# Mutations in a helical minibinder against an oyster UspA domain

An arginine on a target loop marks this site, with a short strand on one side and, on the other, a long helical stretch of mixed nonpolar and charged residues. The target is a UspA domain-containing protein from Ostreidae, and the binder is an 86-residue minibinder. All structures and binding outcomes here are predictions, with no experimental measurements behind them.

Target sequence: MSEGGRRIAIGIDESDFAEQAFNYYADNMKKDDDYVILIHTPERYNVMDANLGTPVKRATVLQEILEEVKVKVRKLEEKYKKKMEEKGLKAGKFVTRRGDPGEAIVHVAEKESCDLIITGSRGMGMIRRTILGSVSDYVLHHAHCPVLICKHEGYKK

Starting design: SNITEDFLNLDEMFKNILKLIRELLKAKTKSKLKALVKEIMGKIKNFLKSAVKVYKKTGNKAFLIDVGFEALEATRMVSEIVKAKQ

Here is the predicted structure of the unmutated complex.
């Protein structure tokens, strides 16, 4: 059985930081037998924002929010499926989790026996003055394997 | 396929709970009402059990708290509908 290929975990979201991290790996580090696990944790909706009105109205609003999340996840999945194909990376899968993104990345990487975890330095909405976002910091602290944190070009602004 | 199922399990569980809550208002007999309430509460229990498994592996209390709020909201919706049918 060919078990010589690496298993690569990459944290992704809609940000340019995630896209640059993916591109860096694909352009500079990939190997022919790599298996890529793309890990996404959608932004949380606030269940209390739907806590107005009758129970049926509240259930309807929550169903609409969940559908919006599903659409956003599928859109990101299609984006990265296309990016995988464009970079010649055919072996991989897209993993979606709930909760904290850092915890999700570490957990999935362990479950999938990943040899390397790749993240951007920050996600969407992070304070620009910090070098590491909370996700990257968590992954560094808890990962079972080497971590590559890709710096975003021009982020010093 | 290369598509993972992890994210959708919990969201699909909660969607199913919400769907049943919408059906609860339509119950016209006490027997149907009781059956639906029992089914909904059982699914809420399974939803929480699935979240606890994830918590035990990750230690993420914020995630478990969020799922707890969803379960609490679902429970409140059931209670309000049952009271309205009294």
């Amino acid at each position: 059985m060919s078990e010589g290929g690496r298993r690569i975990a990459i944290g992704i979201d809609e940000s340019d930081f995630a896209e640059q991290a993916f591109n860096y790996y694909a352009d500079n580090m990939k190997k022919d037998d790599d298996y890529v696990i793309l890990i996404h944790t959608p932004e949380r909706y606030n269940v209390m924002d739907a806590n107005l009105g009758t129970p049926v109205k509240r259930a309807t609003v929550l169903q609409e929010i969940l559908e919006e999340v599903k659409v956003k996840v599928r859109k990101l999945e299609e984006k990265y499926k296309k990016k995988m194909e464009e970079k010649g990376l055919k072996a991989g899968k897209f993993v979606t989790r709930r909760g904290d993104p850092g915890e999700a990345i570490v957990h999935v990487a362990e479950k999938e026996s990943c040899d390397l975890i790749i993240t951007g330095s920050r996600g969407m909405g992070m304070i620009r003055r910090t070098i590491l976002g909370s996700v990257s910091d968590y992954v560094l602290h808890h990962a079972h394997c080497p971590v590559l944190i890709c710096k975003h070009e021009g982020y010093k602004k | 396929s290369n598509i993972t199922e992890d994210f959708l399990n919990l969201d699909e569980m909660f969607k199913n709970i919400l769907k049943l809550i919408r059906e609860l208002l339509k119950a016209k007999t006490k027997s149907k009402l009781k059956a639906l309430v029992k089914e909904i509460m059982g699914k809420i229990k399974n939803f929480l059990k699935s979240a606890v498994k994830v918590y035990k592996k990750t230690g993420n209390k914020a995630f478990l708290i969020d799922v707890g709020f969803e379960a609490l909201e679902a429970t409140r919706m059931v209670s309000e509908i049952v009271k309205a049918k009294q």

The loop arginine is target Arg98. Each mutant is compared with the parent, meaning the best design so far. The first parent is the starting design, which the model cannot place reliably on the target.

## Glu70Ile

Glu70Ile, in binder helix 3, ranks lower than the parent. It trades a carboxylate for a branched hydrocarbon, but neither design has a dependable pose, so contacts cannot explain the result. Glu70 stays.

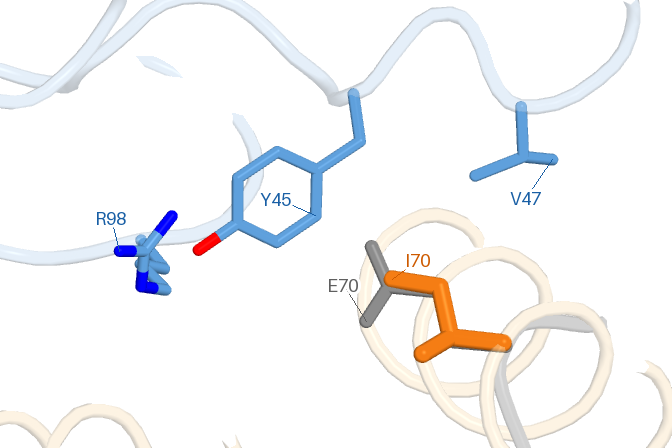
Glu70Ile with target Tyr45, Val47 and Arg98, showing the old side chain in gray, the new one in orange and target residues in blue. Throughout, dashed lines are the polar contacts of just the one model drawn; only those that persist from model to model count as bonds in the text.

## Arg22Val

With Arg22Val in binder helix 1, predicted binding is stronger, and this mutant becomes the parent. The binder now takes a defined position, with Val22 against target Val56. A small nonpolar side chain probably suits that neighbor better than a long, charged one.

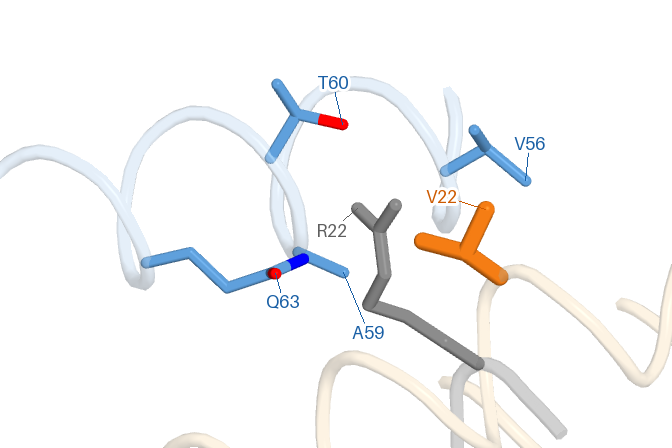
Arg22Val with target Val56, Ala59, Thr60 and Gln63.

## Asp11Lys

Asp11Lys, in helix 1, ranks far lower. The parent's aspartate forms salt bridges with target Arg44 and Arg98 and touches Leu66, whereas the mutant has no reliable placement. Bringing a positive charge toward those arginines is the likely problem.

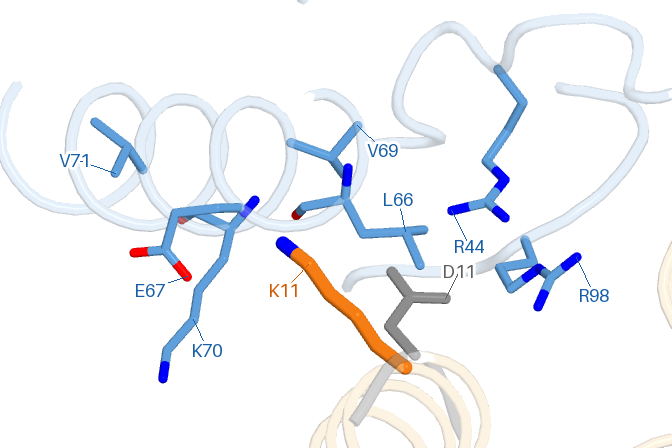
Asp11Lys laid onto the parent's pose, with target Arg44, Leu66, Lys70 and Arg98.

## Glu73Phe

The helix 3 mutant Glu73Phe is much less likely to bind, by the model. Glu73 rests against target Val47 and pairs with Arg58, and with phenylalanine the pose becomes uncertain. The ring cannot replace the salt bridge, and its bulk may add to the cost.

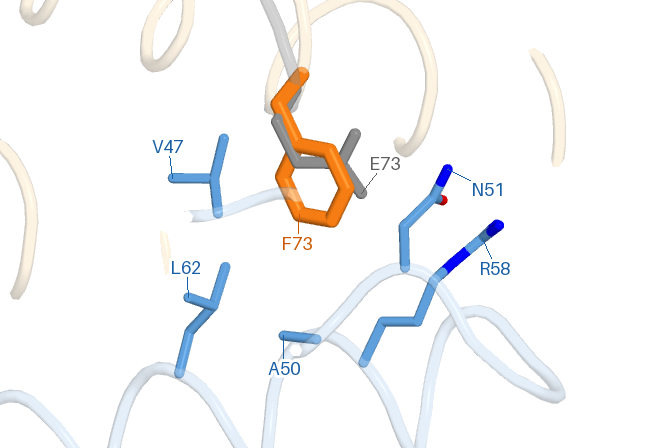
Glu73Phe with target Val47, Asn51, Arg58 and Leu62.

## Met77Gln

Met77Gln, also in helix 3, makes predicted binding much weaker. Methionine lies against target Pro55, Arg58 and Ala59, while the mutant finds no convincing position. Glutamine is similar in length, which suggests that its polar amide is a poor match for this patch.

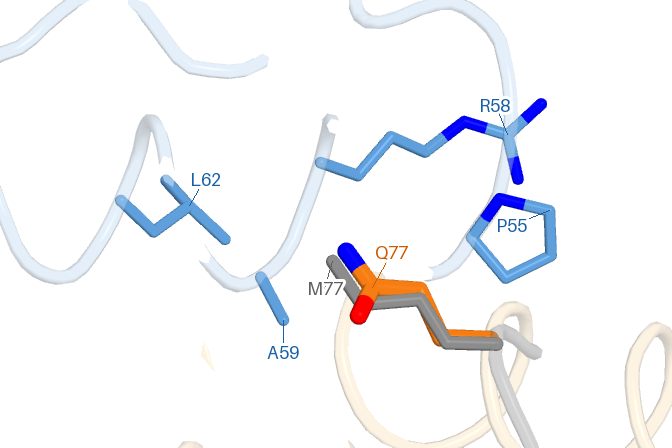
Met77Gln with target Pro55, Arg58, Ala59 and Leu62.

## Glu5Phe

Glu5Phe, early in helix 1, ranks about level with the parent and is not kept. The salt bridge to target Arg74 disappears, and phenylalanine finds no lasting partner. Binder Ile3 also loses contact with target Val95, and binder Thr4 loses its hydrogen bond to the backbone of target Thr96. These interactions appear dispensable in this parent.

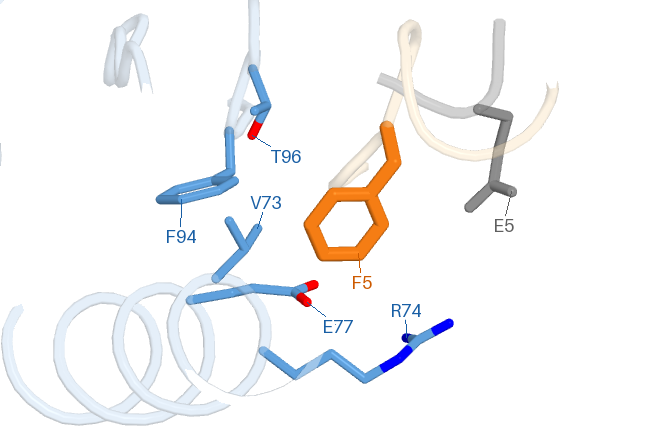
Glu5Phe with target Val73, Arg74, Glu77, Phe94 and Thr96.

## Met77Lys

Met77Lys ranks far below the parent. Methionine's packing on target Pro55, Arg58 and Ala59 gives way to an uncertain pose. Lysine is also long and flexible, but its charged tip probably fits badly at a nonpolar contact beside an arginine.

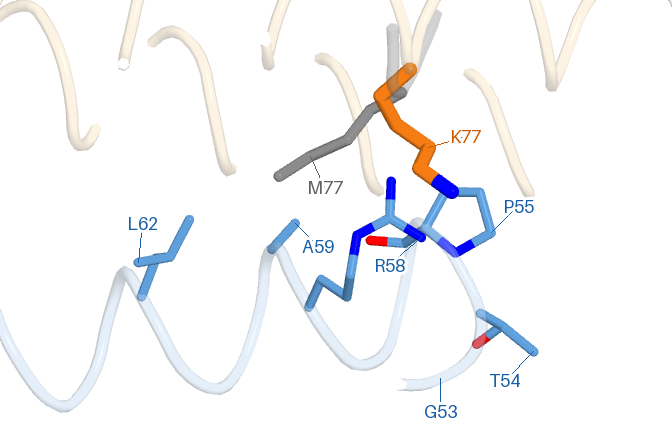
Met77Lys laid onto the parent's pose, with target Pro55, Arg58, Ala59 and Leu62.

## Glu73His

Predicted binding is weaker with Glu73His. Histidine only grazes target Asn51, in place of glutamate's contact with Val47 and salt bridge to Arg58. Binder Ile3 and Glu70 also lose their packing on target Val95 and Val47, respectively. Together with the phenylalanine result, this points to a preference for negative charge at position 73.

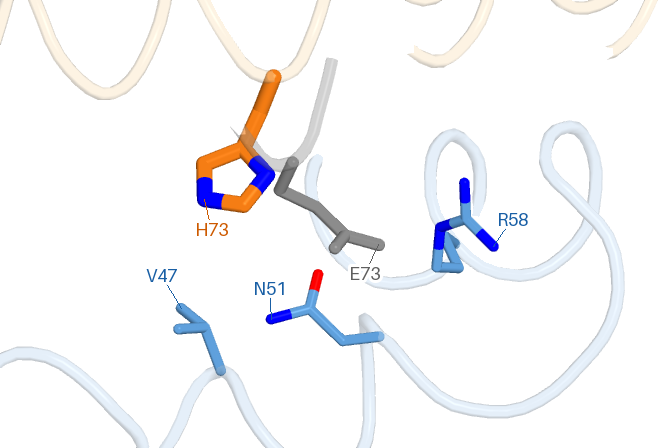
Glu73His with target Val47, Asn51 and Arg58.

## Met77Trp

By the model, Met77Trp is far less likely to bind. No trustworthy pose remains to show the ring taking over methionine's contacts with target Pro55, Arg58 and Ala59. Nonpolar character alone seems insufficient, and the rigid indole may be too large.

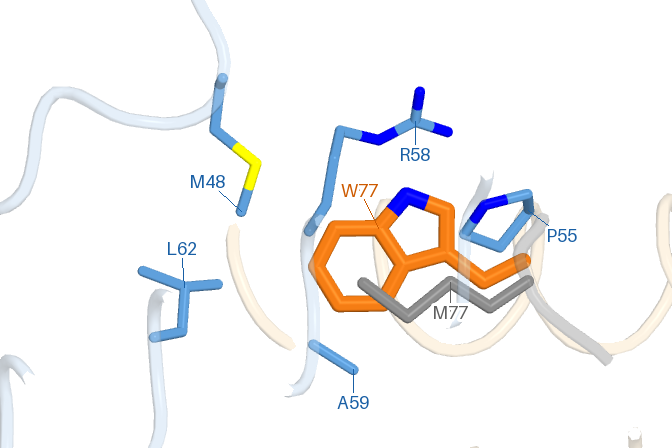
Met77Trp with target Met48, Pro55, Arg58, Ala59 and Leu62.

## Thr4Ile

Thr4Ile, in helix 1, leaves predicted binding essentially unchanged, so Thr4 stays. Threonine touches target Thr96 and hydrogen-bonds to its side chain and backbone. Isoleucine has no hydroxyl and leans on target Phe94 instead. The nonpolar contact may offset the lost bonds, or this position may contribute little.

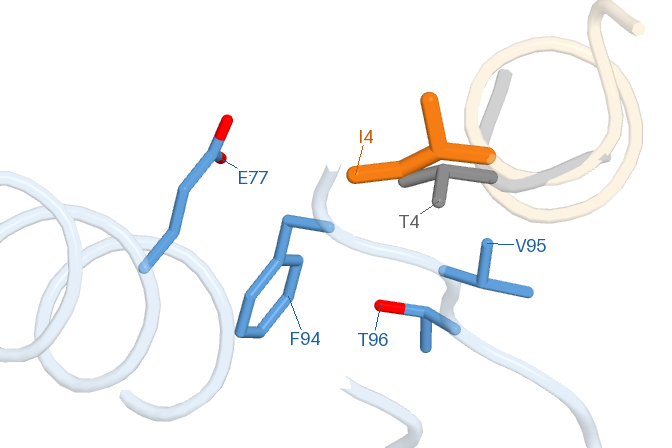
Thr4Ile with target Glu77, Phe94, Val95 and Thr96.

## Glu80Asp

Glu80Asp, in helix 3, ranks far lower. Glutamate lies against target Pro55 and forms a salt bridge with Arg58, but the aspartate mutant cannot be placed with confidence. Since the charge is the same, the likely cause is the reach lost with one methylene group.

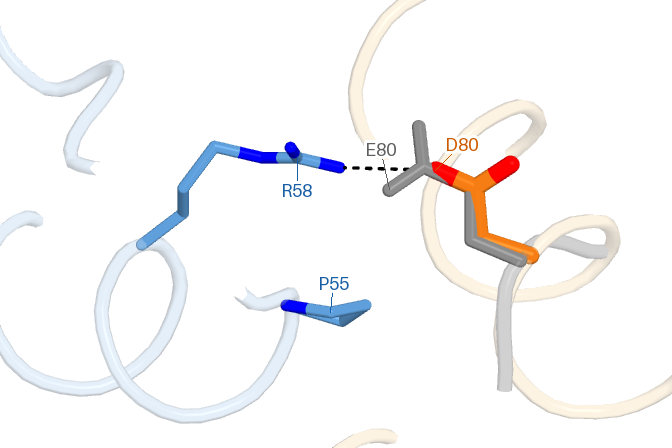
Glu80Asp with target Pro55 and Arg58.

## Leu18Ile

Predicted binding is much weaker for Leu18Ile in helix 1. Leucine fits against target Ala59, Leu62 and Gln63, and its isomer leaves the pose unresolved. Isoleucine branches closer to the backbone, which may spoil the fit between the helices despite its similar size and hydrophobicity.

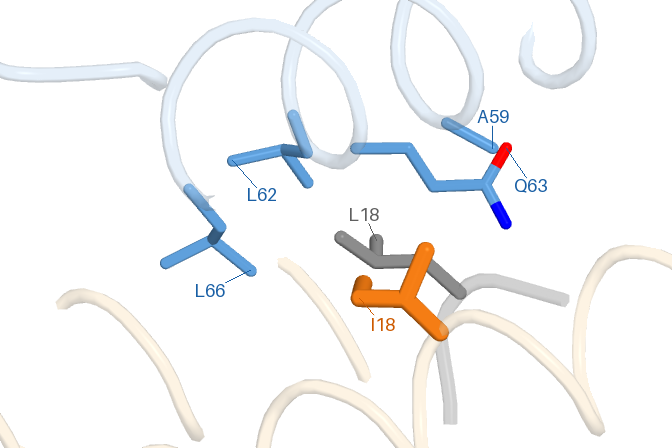
Leu18Ile with target Ala59, Leu62, Gln63 and Leu66.

## Phe63Val

Phe63Val, in helix 3, ranks far higher and joins Arg22Val in the parent. Both side chains touch target Arg98, but with valine present, binder Ala62 also packs against that arginine and binder Asp66 forms a salt bridge with it. The smaller residue plausibly lets this end of the helix settle closer to the loop.

The gain comes despite losses elsewhere: binder Ile3 on target Val95, binder Glu70 on target Val47, and the hydrogen bond from binder Thr4 to the target Thr96 backbone.

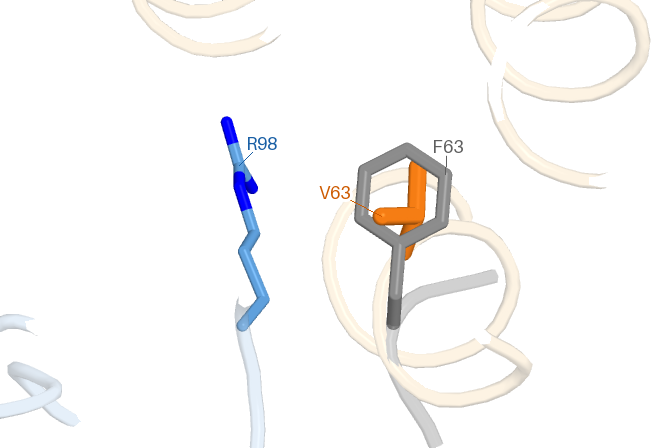
Phe63Val with target Arg98, the old binder laid onto the new pose.

## Met77Val

Against the new parent, Met77Val is much less likely to bind, by the model. Its placement is uncertain, and valine may be too short to span target Pro55, Arg58 and Ala59 as methionine does. With glutamine, lysine and tryptophan also ranking far lower, the position seems to need length, flexibility and nonpolar character together.

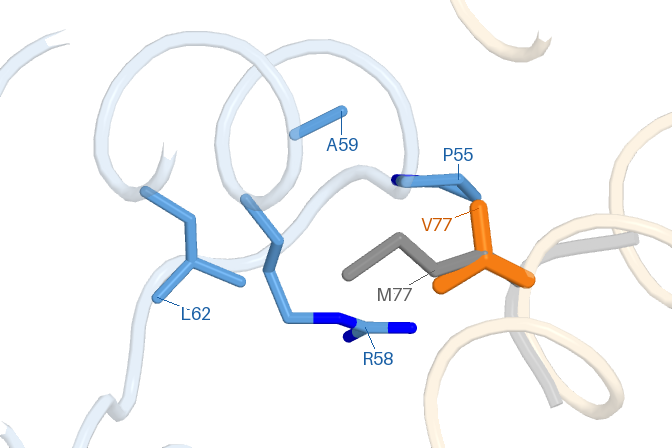
Met77Val with target Pro55, Arg58, Ala59 and Leu62.

## Ile3Glu

Ile3Glu, at the start of helix 1, strengthens predicted binding and is carried forward. Isoleucine only brushes target Thr96 and Arg97, whereas glutamate lies against Val95 and forms salt bridges with Arg97 and Lys111. Binder Thr4 regains its bond to the target Thr96 backbone, and binder Phe7 picks up target Val69, although binder Glu12 loses its pairing with target Lys70. Complementary charge probably helps anchor this end of the helix.

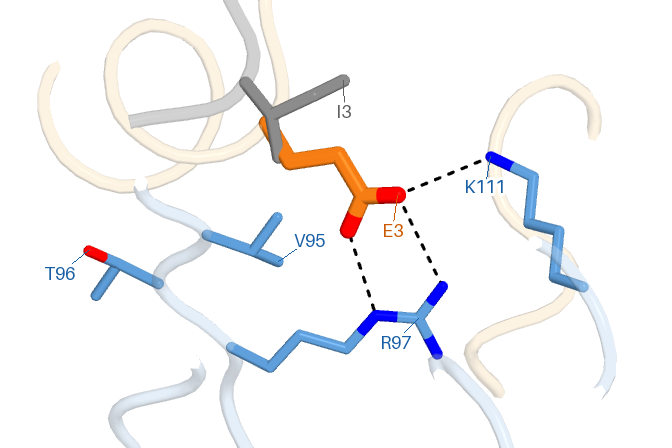
Ile3Glu with target Val95, Thr96, Arg97 and Lys111.

## Asp11Met

Asp11Met ranks about the same as the parent and is not adopted. Methionine gives up the salt bridges to target Arg44 and Arg98, keeps contact with Leu66 and adds Val69 and Lys70. Binder Glu12 pairs with target Lys70 again, while binder Phe14 loses target Leu62 and binder Lys15 loses its packing on target Gln63 and Leu66.

New contacts may balance the lost ones. An acid is therefore not essential here in the model, and the earlier lysine result more likely reflects the added positive charge.

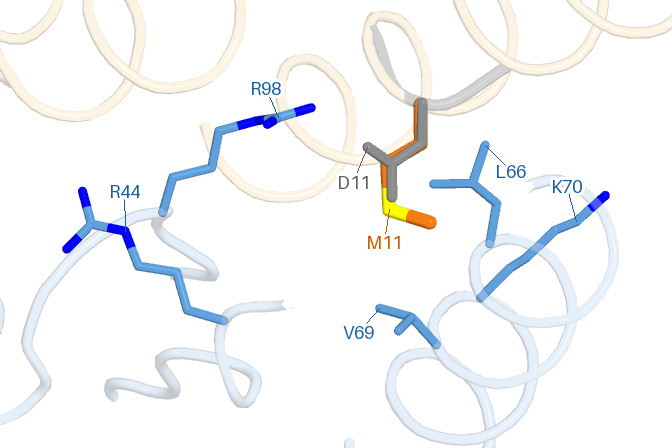
Asp11Met with target Arg44, Leu66, Val69, Lys70 and Arg98.

## The final design

The best design overall carries Arg22Val, Phe63Val and Ile3Glu. It ranks far higher than the start, and its interface is predicted with confidence.

Final sequence: SNETEDFLNLDEMFKNILKLIVELLKAKTKSKLKALVKEIMGKIKNFLKSAVKVYKKTGNKAVLIDVGFEALEATRMVSEIVKAKQ

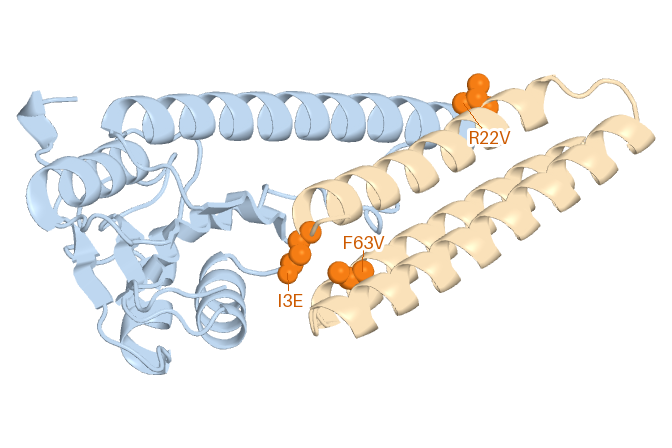
The final complex, with the target in pale blue, the binder in pale orange and side chains that differ from the start as orange spheres.

## What this target wants from a binder

Along the target's helical surface, the predictions favor closely fitted nonpolar side chains: binder Leu18 against target Ala59, Leu62 and Gln63, binder Val22 against target Val56, and binder Met77 across target Pro55, Arg58 and Ala59. Binder Phe7, Leu8 and Phe14 add packing in the final model, though no mutant tests them.

Around the target's basic residues, the predictions favor acids with enough reach: binder Glu73 and Glu80 for target Arg58, and binder Glu3 for target Arg97 and Lys111. Target Arg98 pairs with binder Asp11, Asp66 and Glu70, and a compact valine is preferred nearby at binder position 63. There is some latitude at binder positions 4, 5 and 11, which tolerate isoleucine, phenylalanine and methionine, respectively.

In the binder, the predictions disfavor positive charge at 11 or 22, phenylalanine at 63, isoleucine at 70, aromatic rings at 73, and every replacement tried for Met77. Even conservative changes deserve caution, since moving the branch at 18 or shortening the acid at 80 makes predicted binding much weaker.